Substitutions in an antibody designed against YbgC

The target is the acyl-CoA thioester hydrolase YbgC from Alphaproteobacteria: MTHRLPIRVYYEDTDMAGIVYYANYLKFIERGRTEFVRELGVDQRQLKEDEGIVFAVRHVDADYLGSAKFDDMLSVETTIETITGVRLVFRQDVRRDGDLLFTALVTIVAINEAGAPARLPANIRRKLH

The starting antibody Fv, numbered sequentially along each chain, is: VH: QVQLVQSGAEVKKPGSSVKVSCKASGGSLTILTLSWVRQAPGQGLEYLGWIVLSSGEAKYNEKFKGRVTITADKSTSTAYMELSSLRSEDTAVYYCARRSLRIGAGEIDRDYWGQGTMVTVSS VL: DVVMTQSPLSLPVTLGQPASISCRSSQSLLGSNGNLFLYWFQQRPGQSPRRLIYKASNRDSGVPDRFSGSGSGTDFTLKISRVEAEDVGVYYCMQDLEGRWTFGQGTKLEIK

The two are predicted to dock like this:
């Protein structure tokens, strides 16, 4: 299952020359992850309120392959690479007109109120392959 | 830690093809993309293209489009570069290389290069 | 294509003396946040290339502080403040503005 989020590049995303800061791809893919997790049936606010569980980014491996500019229409594409009981790895690509600009592997862990690893929500765990 | 290990040297006749492999192994760092670069004897570095290992999506230097094919086997973390219609000018050391940015763990981004594969094209 | 032009192509240097290598690009390498998508590589005899400098001026981990990079726009310089015997090799600049690498011709550094 590939989730796609369209994002238009605005001047707030760019330097004065209208080119996207490379670090802003991380913001774009964060939005993509949030919407993908929502489509999987996970309400992150409710999860925190009910169970004290939040998602945390453990690390990001990424390759920067091209630049985006003001007014580009980007597609943030998110797929699940790996699921364990406690760890979720997303593959996230950012494209303009099919051209790959940024690719990342994002490792997410669920943590409890004590800051320790927690099990992923059951509806995410059911996606285990 | 992370290593890129390439297939061994090859001697080929003009008009034939060569397929060089590059296997990514080791370490906690995941290899997402690989680039291919060549170096003719006594000459500089020349870019051939890149591949995304998970999807097999590749992009080529226009100079080589039509003669170069870059593929991947995700299950073995191995990329392949095939060059067809070989000429004596294709005699070179062929390198695979990786470059990525790691964020959030405090690790420094590093490039990794394979050891190179000598391909000799002679009659 | 972005053309990268190095000078000199051959650089004999007396041990302990400074060395300077120039690289010029056919178009600006200035990107986001003022980052310059210019990289320097060293290739020792018989070895694969090794990155020394990323984004024009940042030394990679393990690179001696006698190496420094500078430049802006289209003009870049790699300096070695005091050349040591281990610095023998070929130095390449490379651009990565749009993910398609192009390299300078290389500068062969050797001890007189």
């Amino acid at each position: 299952m590939t989730h796609r989020l369209p994002i238009r590049v605005y001047y707030e995303d760019t330097d004065m020359a209208g080119i996207v800061y490379y670090a802003n791809y991380l913001k774009f893919i964060e939005r993509g992850r949030t919407e993908f997790v929502r489509e999987l049936g996970v309400d992150q606010r409710q999860l925190k309120e009910d169970e004290g569980i939040v998602f945390a980014v453990r690390h990001v491996d990424a390759d920067y392959l091209g630049s985006a500019k003001f007014d580009d229409m980007l597609s943030v594409e998110t797929t699940i690479e790996t699921i364990t009981g406690v760890r979720l790895v997303f593959r996230q690509d950012v494209r303009r007109d099919g051209d790959l600009l940024f690719t990342a592997l994002v490792t997410i862990v669920a943590i409890n109120e004590a800051g320790a690893p927690a099990r992923l929500p059951a509806n995410i765990r059911r996606k285990l392959h | 830690q992370v290593q890129l290990v390439q297939s061994g040297a090859e001697v080929k006749k003009p008009g034939s093809s060569v397929k060089v492999s590059c296997k990514a192994s080791g370490g906690s760092l995941t290899i997402l993309t690989l680039s291919w670069v060549r170096q003719a004897p006594g000459q500089g570095l020349e870019y051939l293209g890149w591949i995304v290992l998970s999807s097999g999506e590749a992009k080529y230097n226009e100079k080589f489009k039509g003669r170069v094919t870059i593929t991947a086997d995700k299950s073995t973390s191995t990329a392949y570069m095939e060059l067809s219609s070989l000429r004596s000018e294709d005699t070179a050391v062929y390198y695979c290389a990786r470059r990525s940015l790691r964020i959030g763990a405090g690790e420094i981004d590093r490039d990794y290069w394979g050891q190179g594969t000598m391909v000799t094209v002679s009659s | 294509d972005v053309v990268m032009t190095q000078s000199p192509l051959s650089l004999p240097v007396t041990l302990g003396q400074p060395a300077s290598i120039s690289c010029r690009s056919s178009q600006s390498l200035l990107g986001s946040n003022g980052n310059l998508f210019l990289y320097w590589f060293q290739q020792r005899p018989g070895q694969s290339p090794r990155r020394l400098i990323y984004k024009a001026s940042n030394r990679d981990s393990g690179v001696p502080d006698r190496f420094s990079g500078s430049g802006s726009g289209t003009d870049f310089t790699l300096k070695i403040s005091r050349v040591e015997a281990e610095d023998v090799g070929v130095y390449y600049c490379m651009q990565d503005l749009e993910g398609r690498w192009t390299f300078g011709q290389g500068t062969k550094l050797e001890i007189k």

All structures and binding effects here are computed predictions, so experiments might show something different.

Problem: Is predicted binding up, down or flat after VH R99I + VL E98N?

Solution: Down, so the starting design remains the incumbent. VH R99 grazes target D63, and VL E98 skims target L65, G66 and S67. The candidate loses both charges and has no reliable pose, which such light contacts do not readily explain.

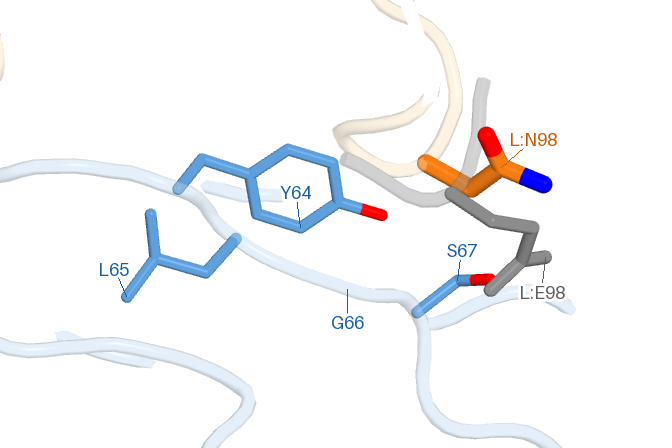
VL E98N, old side chain in gray and new in orange, with target Y64, L65, G66 and S67 in blue. These views use one predicted model apiece and draw its polar contacts as dashes; the text follows the consensus of the predictions, so the two can differ.

Problem: How does VH E57R stack up against the incumbent on predicted binding?

Solution: Far behind it. VH E57, in CDR-H2, forms a salt bridge with target R95. Arginine would set two positive charges face to face, a likely reason that no convincing complex emerges.

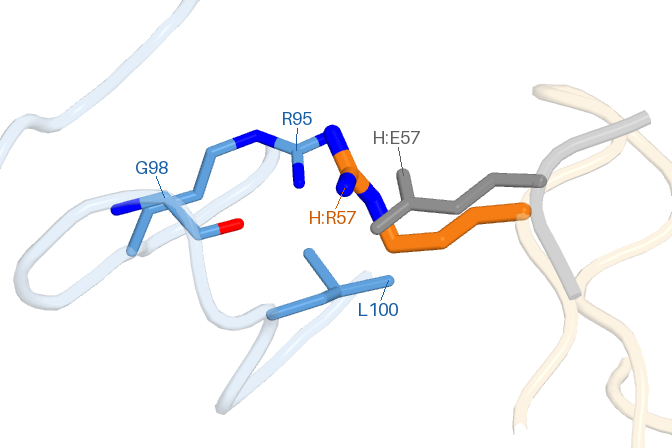
VH E57R laid onto the earlier pose, with target R95, G98 and L100.

Problem: What is the predicted effect of VH R99K + VH R102Q on binding?

Solution: Neutral, and the incumbent stays. Lysine keeps the positive charge and faint contact with target D63. VH Q102 gives up a salt bridge to target D61 and rests against target H59 instead, possibly an even trade.

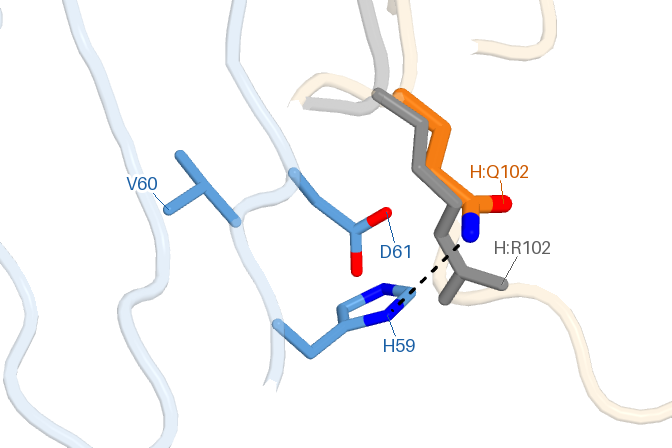
VH R102Q with target H59, V60 and D61.

Problem: In the model, does VH L32Y + VL E98D tighten or loosen the complex?

Solution: It loosens it greatly, leaving the pose uncertain. VH L32, in CDR-H1, nestles against target D61, A62 and L105, where tyrosine may be too bulky. The VL substitution only shortens an acidic side chain, but its share cannot be separated.

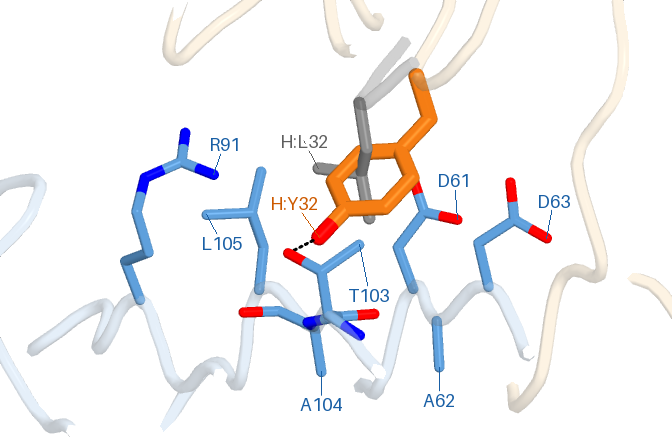
VH L32Y with target D61, A62, T103 and L105.

Problem: Up, down or flat: where does computed binding go with VH E57V + VL G31Y?

Solution: Sharply down. Valine cannot keep the salt bridge to target R95, and tyrosine adds a large ring where VL G31 just brushes target D15. Without a trustworthy pose, either could be responsible.

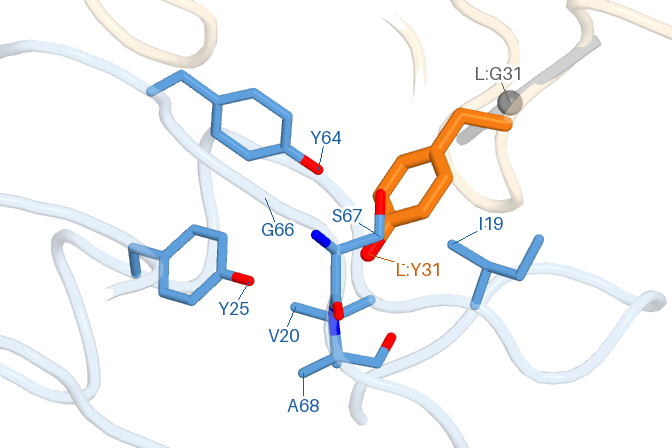
VL G31Y laid onto the earlier pose, with target I19, V20, Y25 and Y64.

Problem: Where does VH T33K + VH I103F stand against the incumbent on modelled binding?

Solution: Far behind, with no settled pose. VH T33 hydrogen bonds to target D63, while VH I103 lies against target L26 and pairs backbones with target V60. A long lysine or a broad phenylalanine could disturb these closely spaced bonds.

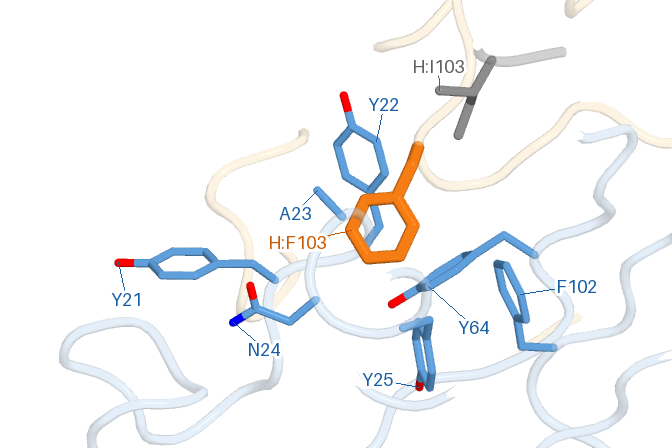
VH I103F laid onto the earlier pose, with target Y21, Y22, Y25 and Y64.

Problem: What effect is VH S100A expected to have on binding?

Solution: Negative. VH S100, in CDR-H3, bonds to target D63 through its backbone, which alanine could also do, so that contact does not explain the loss. The hydroxyl may help shape the loop, but the new pose is too uncertain to tell.

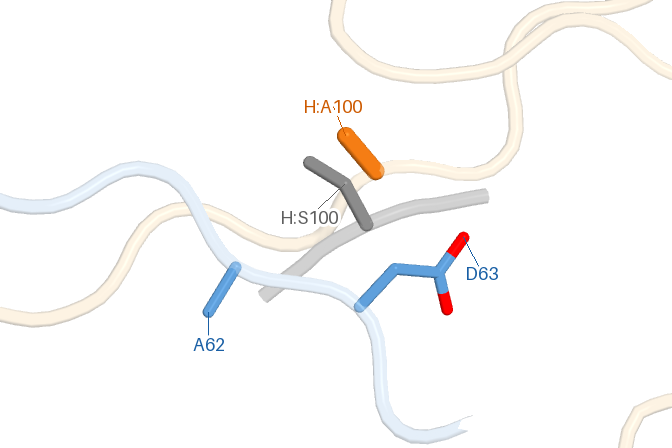
VH S100A with target A62 and D63.

Problem: Does VH L32R tighten or loosen the modelled complex?

Solution: It loosens it severely, and no dependable pose remains. A long, charged side chain replaces the leucine that meets target A62 and L105. Together with the tyrosine candidate, this suggests a site suited to a modestly sized hydrophobic residue.

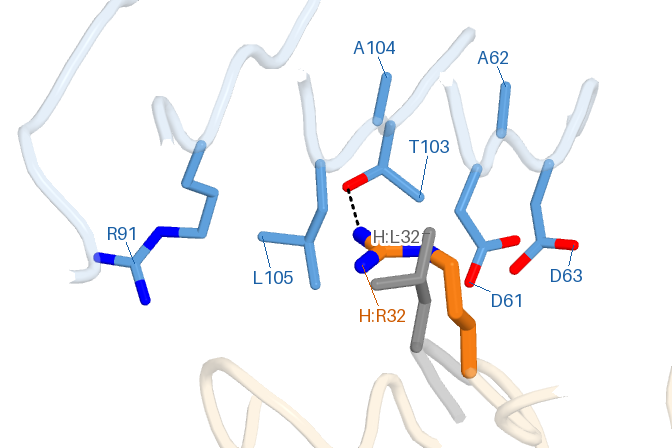
VH L32R with target D61, A62, R91 and L105.

Problem: After VH S54R + VH S100P, is predicted binding up, down or flat?

Solution: Far down, with the pose unresolved. VH S54 hydrogen bonds to target R91, which an arginine would probably repel. Proline restricts the backbone and removes its amide hydrogen just where VH S100 bonds to target D63. Either could do the damage.

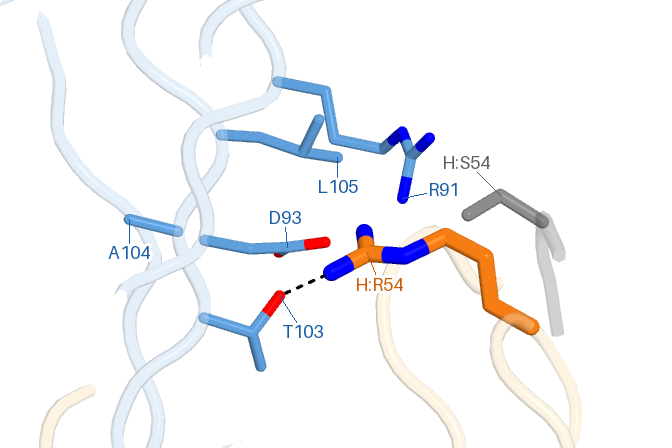
VH S54R with target R91, D93, T103 and L105.

Problem: How does VH G104F + VL S32T compare with the incumbent on predicted binding?

Solution: Ahead of it, and both substitutions carry forward. In CDR-L1, VL S32 leans on target Y21, whereas threonine reaches across target I19 to Y22 and hydrogen bonds to the backbones of V20 and Y22. VH G104 only grazes target R58, and phenylalanine extends that light touch from V57 to V60.

Elsewhere, VH R99 gains a salt bridge to target D63 and VH I103 settles against target V60, though VH L101 loses its packing with target Y22. The broader contact plausibly helps, but neither substitution can take sole credit.

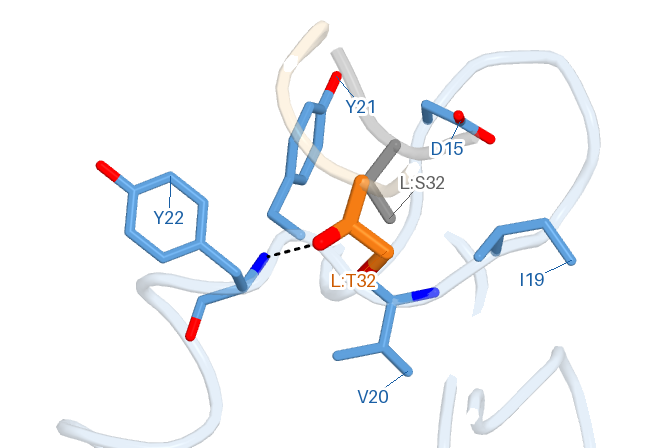
VL S32T with target I19, V20, Y21 and Y22.

Problem: What is the computed effect of VH L101R on binding?

Solution: Negative. Arginine lies against target Y64, but the backbone hydrogen bond between VH L101 and target A62 disappears. VH S54 also loses its bond to target R91, and VH L32 trades target T103 and A104 for D63. New packing, including VH R99 against target L65, apparently cannot repay those losses.

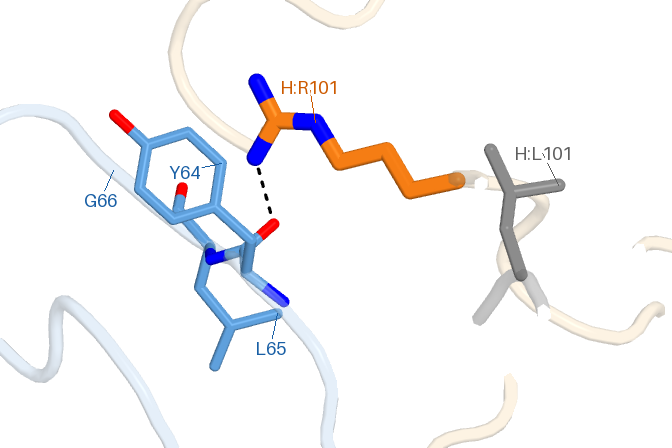
VH L101R, the old binder laid onto the new pose, with target Y64, L65 and G66.

Problem: In the model, is the complex tighter or looser with VH A105G?

Solution: Much tighter, making this candidate the incumbent. Alanine has no consistent target contact, and glycine merely skims target R58 and H59. The larger changes lie elsewhere: VH F104 now presses against target V57 and forms a backbone hydrogen bond with target V60, while VL F37 meets target Y22. Glycine allows backbone angles that alanine disfavors, which probably lets CDR-H3 lie more closely along the target strand.

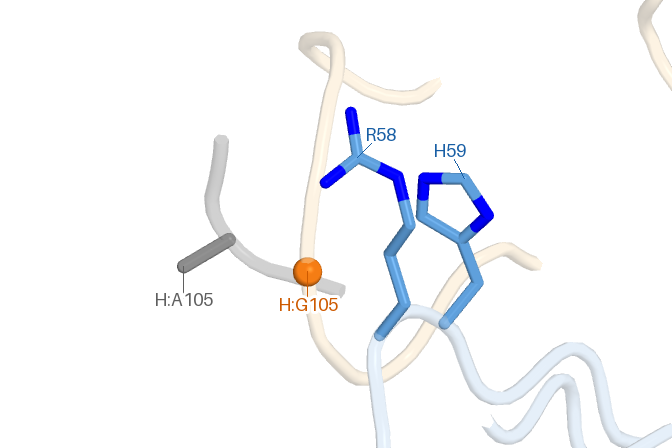
VH A105G, the old binder laid onto the new pose, with target R58 and H59.

Problem: Is binding expected to go up, go down or stay flat with VH T33S + VH L101F?

Solution: Down. Serine keeps the contacts with target D63, and phenylalanine keeps the backbone bond to target A62 while reaching target Y64. VL L97 even gains a hydrogen bond to target Y22. These contacts do not account for the decline.

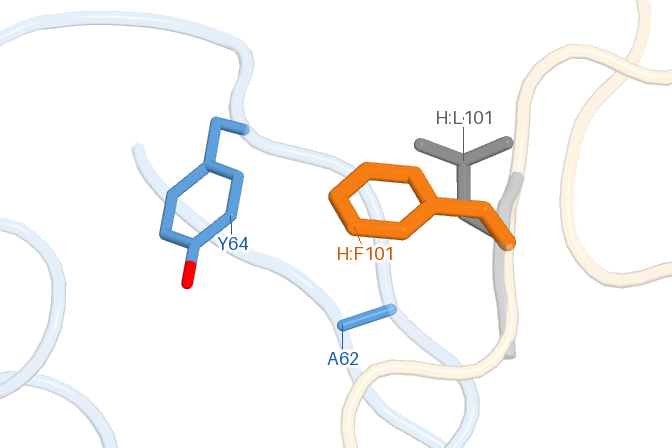
VH L101F with target A62 and Y64.

Problem: How does VH R99Y measure up to the incumbent on predicted binding?

Solution: Far behind it. Arginine forms a salt bridge with target D63, whereas tyrosine finds no lasting contact. The salt bridge from VH K74 to target E81 also goes, as does packing between VH F104 and target R58. Relief of a like-charge contact between VL D96 and target D63 seems too little compensation. All the candidates altering VH R99 are consistent with a preference for positive charge.

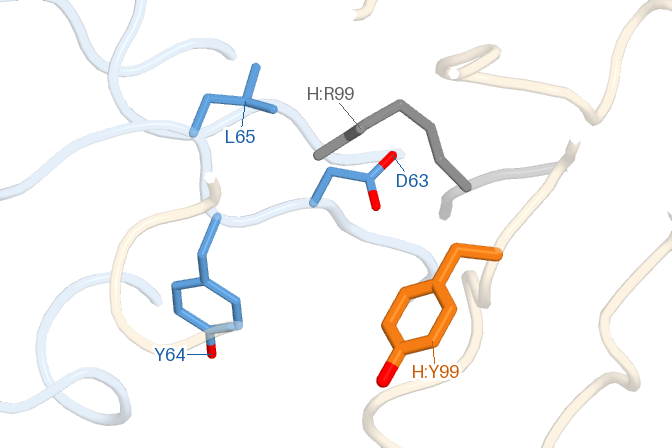
VH R99Y with target D63, Y64 and L65.

Problem: What is the modelled effect of VH E57W on binding?

Solution: Strongly negative, with no credible pose. Glutamate pairs with target R95 and rests against target L100. Tryptophan offers hydrophobic surface but no charge. Arginine, valine and tryptophan all accompany large losses here, which points to the salt bridge as the thing that matters.

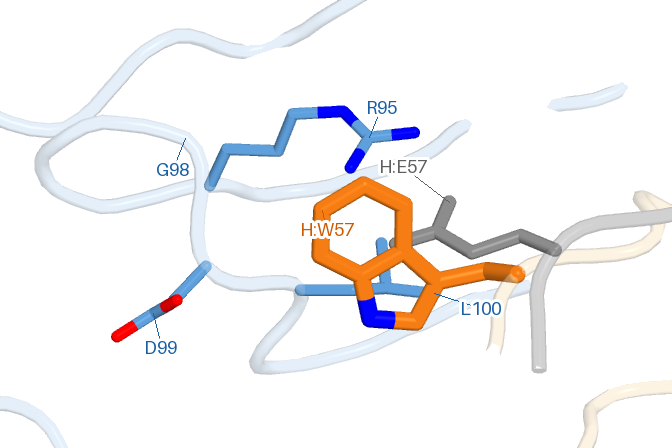
VH E57W with target R95, G98, D99 and L100.

The best design carries VH G104F + VH A105G + VL S32T and is predicted to bind far better than the start, with a confidently modelled interface: VH: QVQLVQSGAEVKKPGSSVKVSCKASGGSLTILTLSWVRQAPGQGLEYLGWIVLSSGEAKYNEKFKGRVTITADKSTSTAYMELSSLRSEDTAVYYCARRSLRIFGGEIDRDYWGQGTMVTVSS VL: DVVMTQSPLSLPVTLGQPASISCRSSQSLLGTNGNLFLYWFQQRPGQSPRRLIYKASNRDSGVPDRFSGSGSGTDFTLKISRVEAEDVGVYYCMQDLEGRWTFGQGTKLEIK

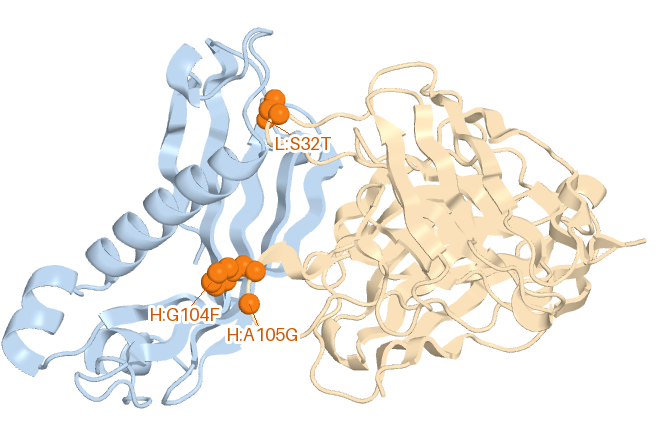
The final complex, with the target in pale blue, the binder in pale orange and side chains that differ from the start as orange spheres.

The predictions favor a binder that lays CDR-H3 along the target strand from V57 to D63. VH L101, I103 and F104 supply backbone hydrogen bonds to target A62 and V60, apparently helped by glycine at VH 105. Around them, charges are best matched: VH R99 faces target D63, VH R98 and R102 face target D61, and acidic VH E57 faces target R95. The VH R102 bridge appears negotiable.

They also favor leucine at VH 32 against target A62 and L105, and small hydroxyl side chains at VH 33, VH 54 and VL 32 for target D63, R91 and the Y22 backbone respectively, though those three are changed only in pairs. They argue against removing the charge at VH 57 or 99, replacing serine at VH 100, and putting larger residues in place of leucine at VH 32 or 101, even when that adds contacts.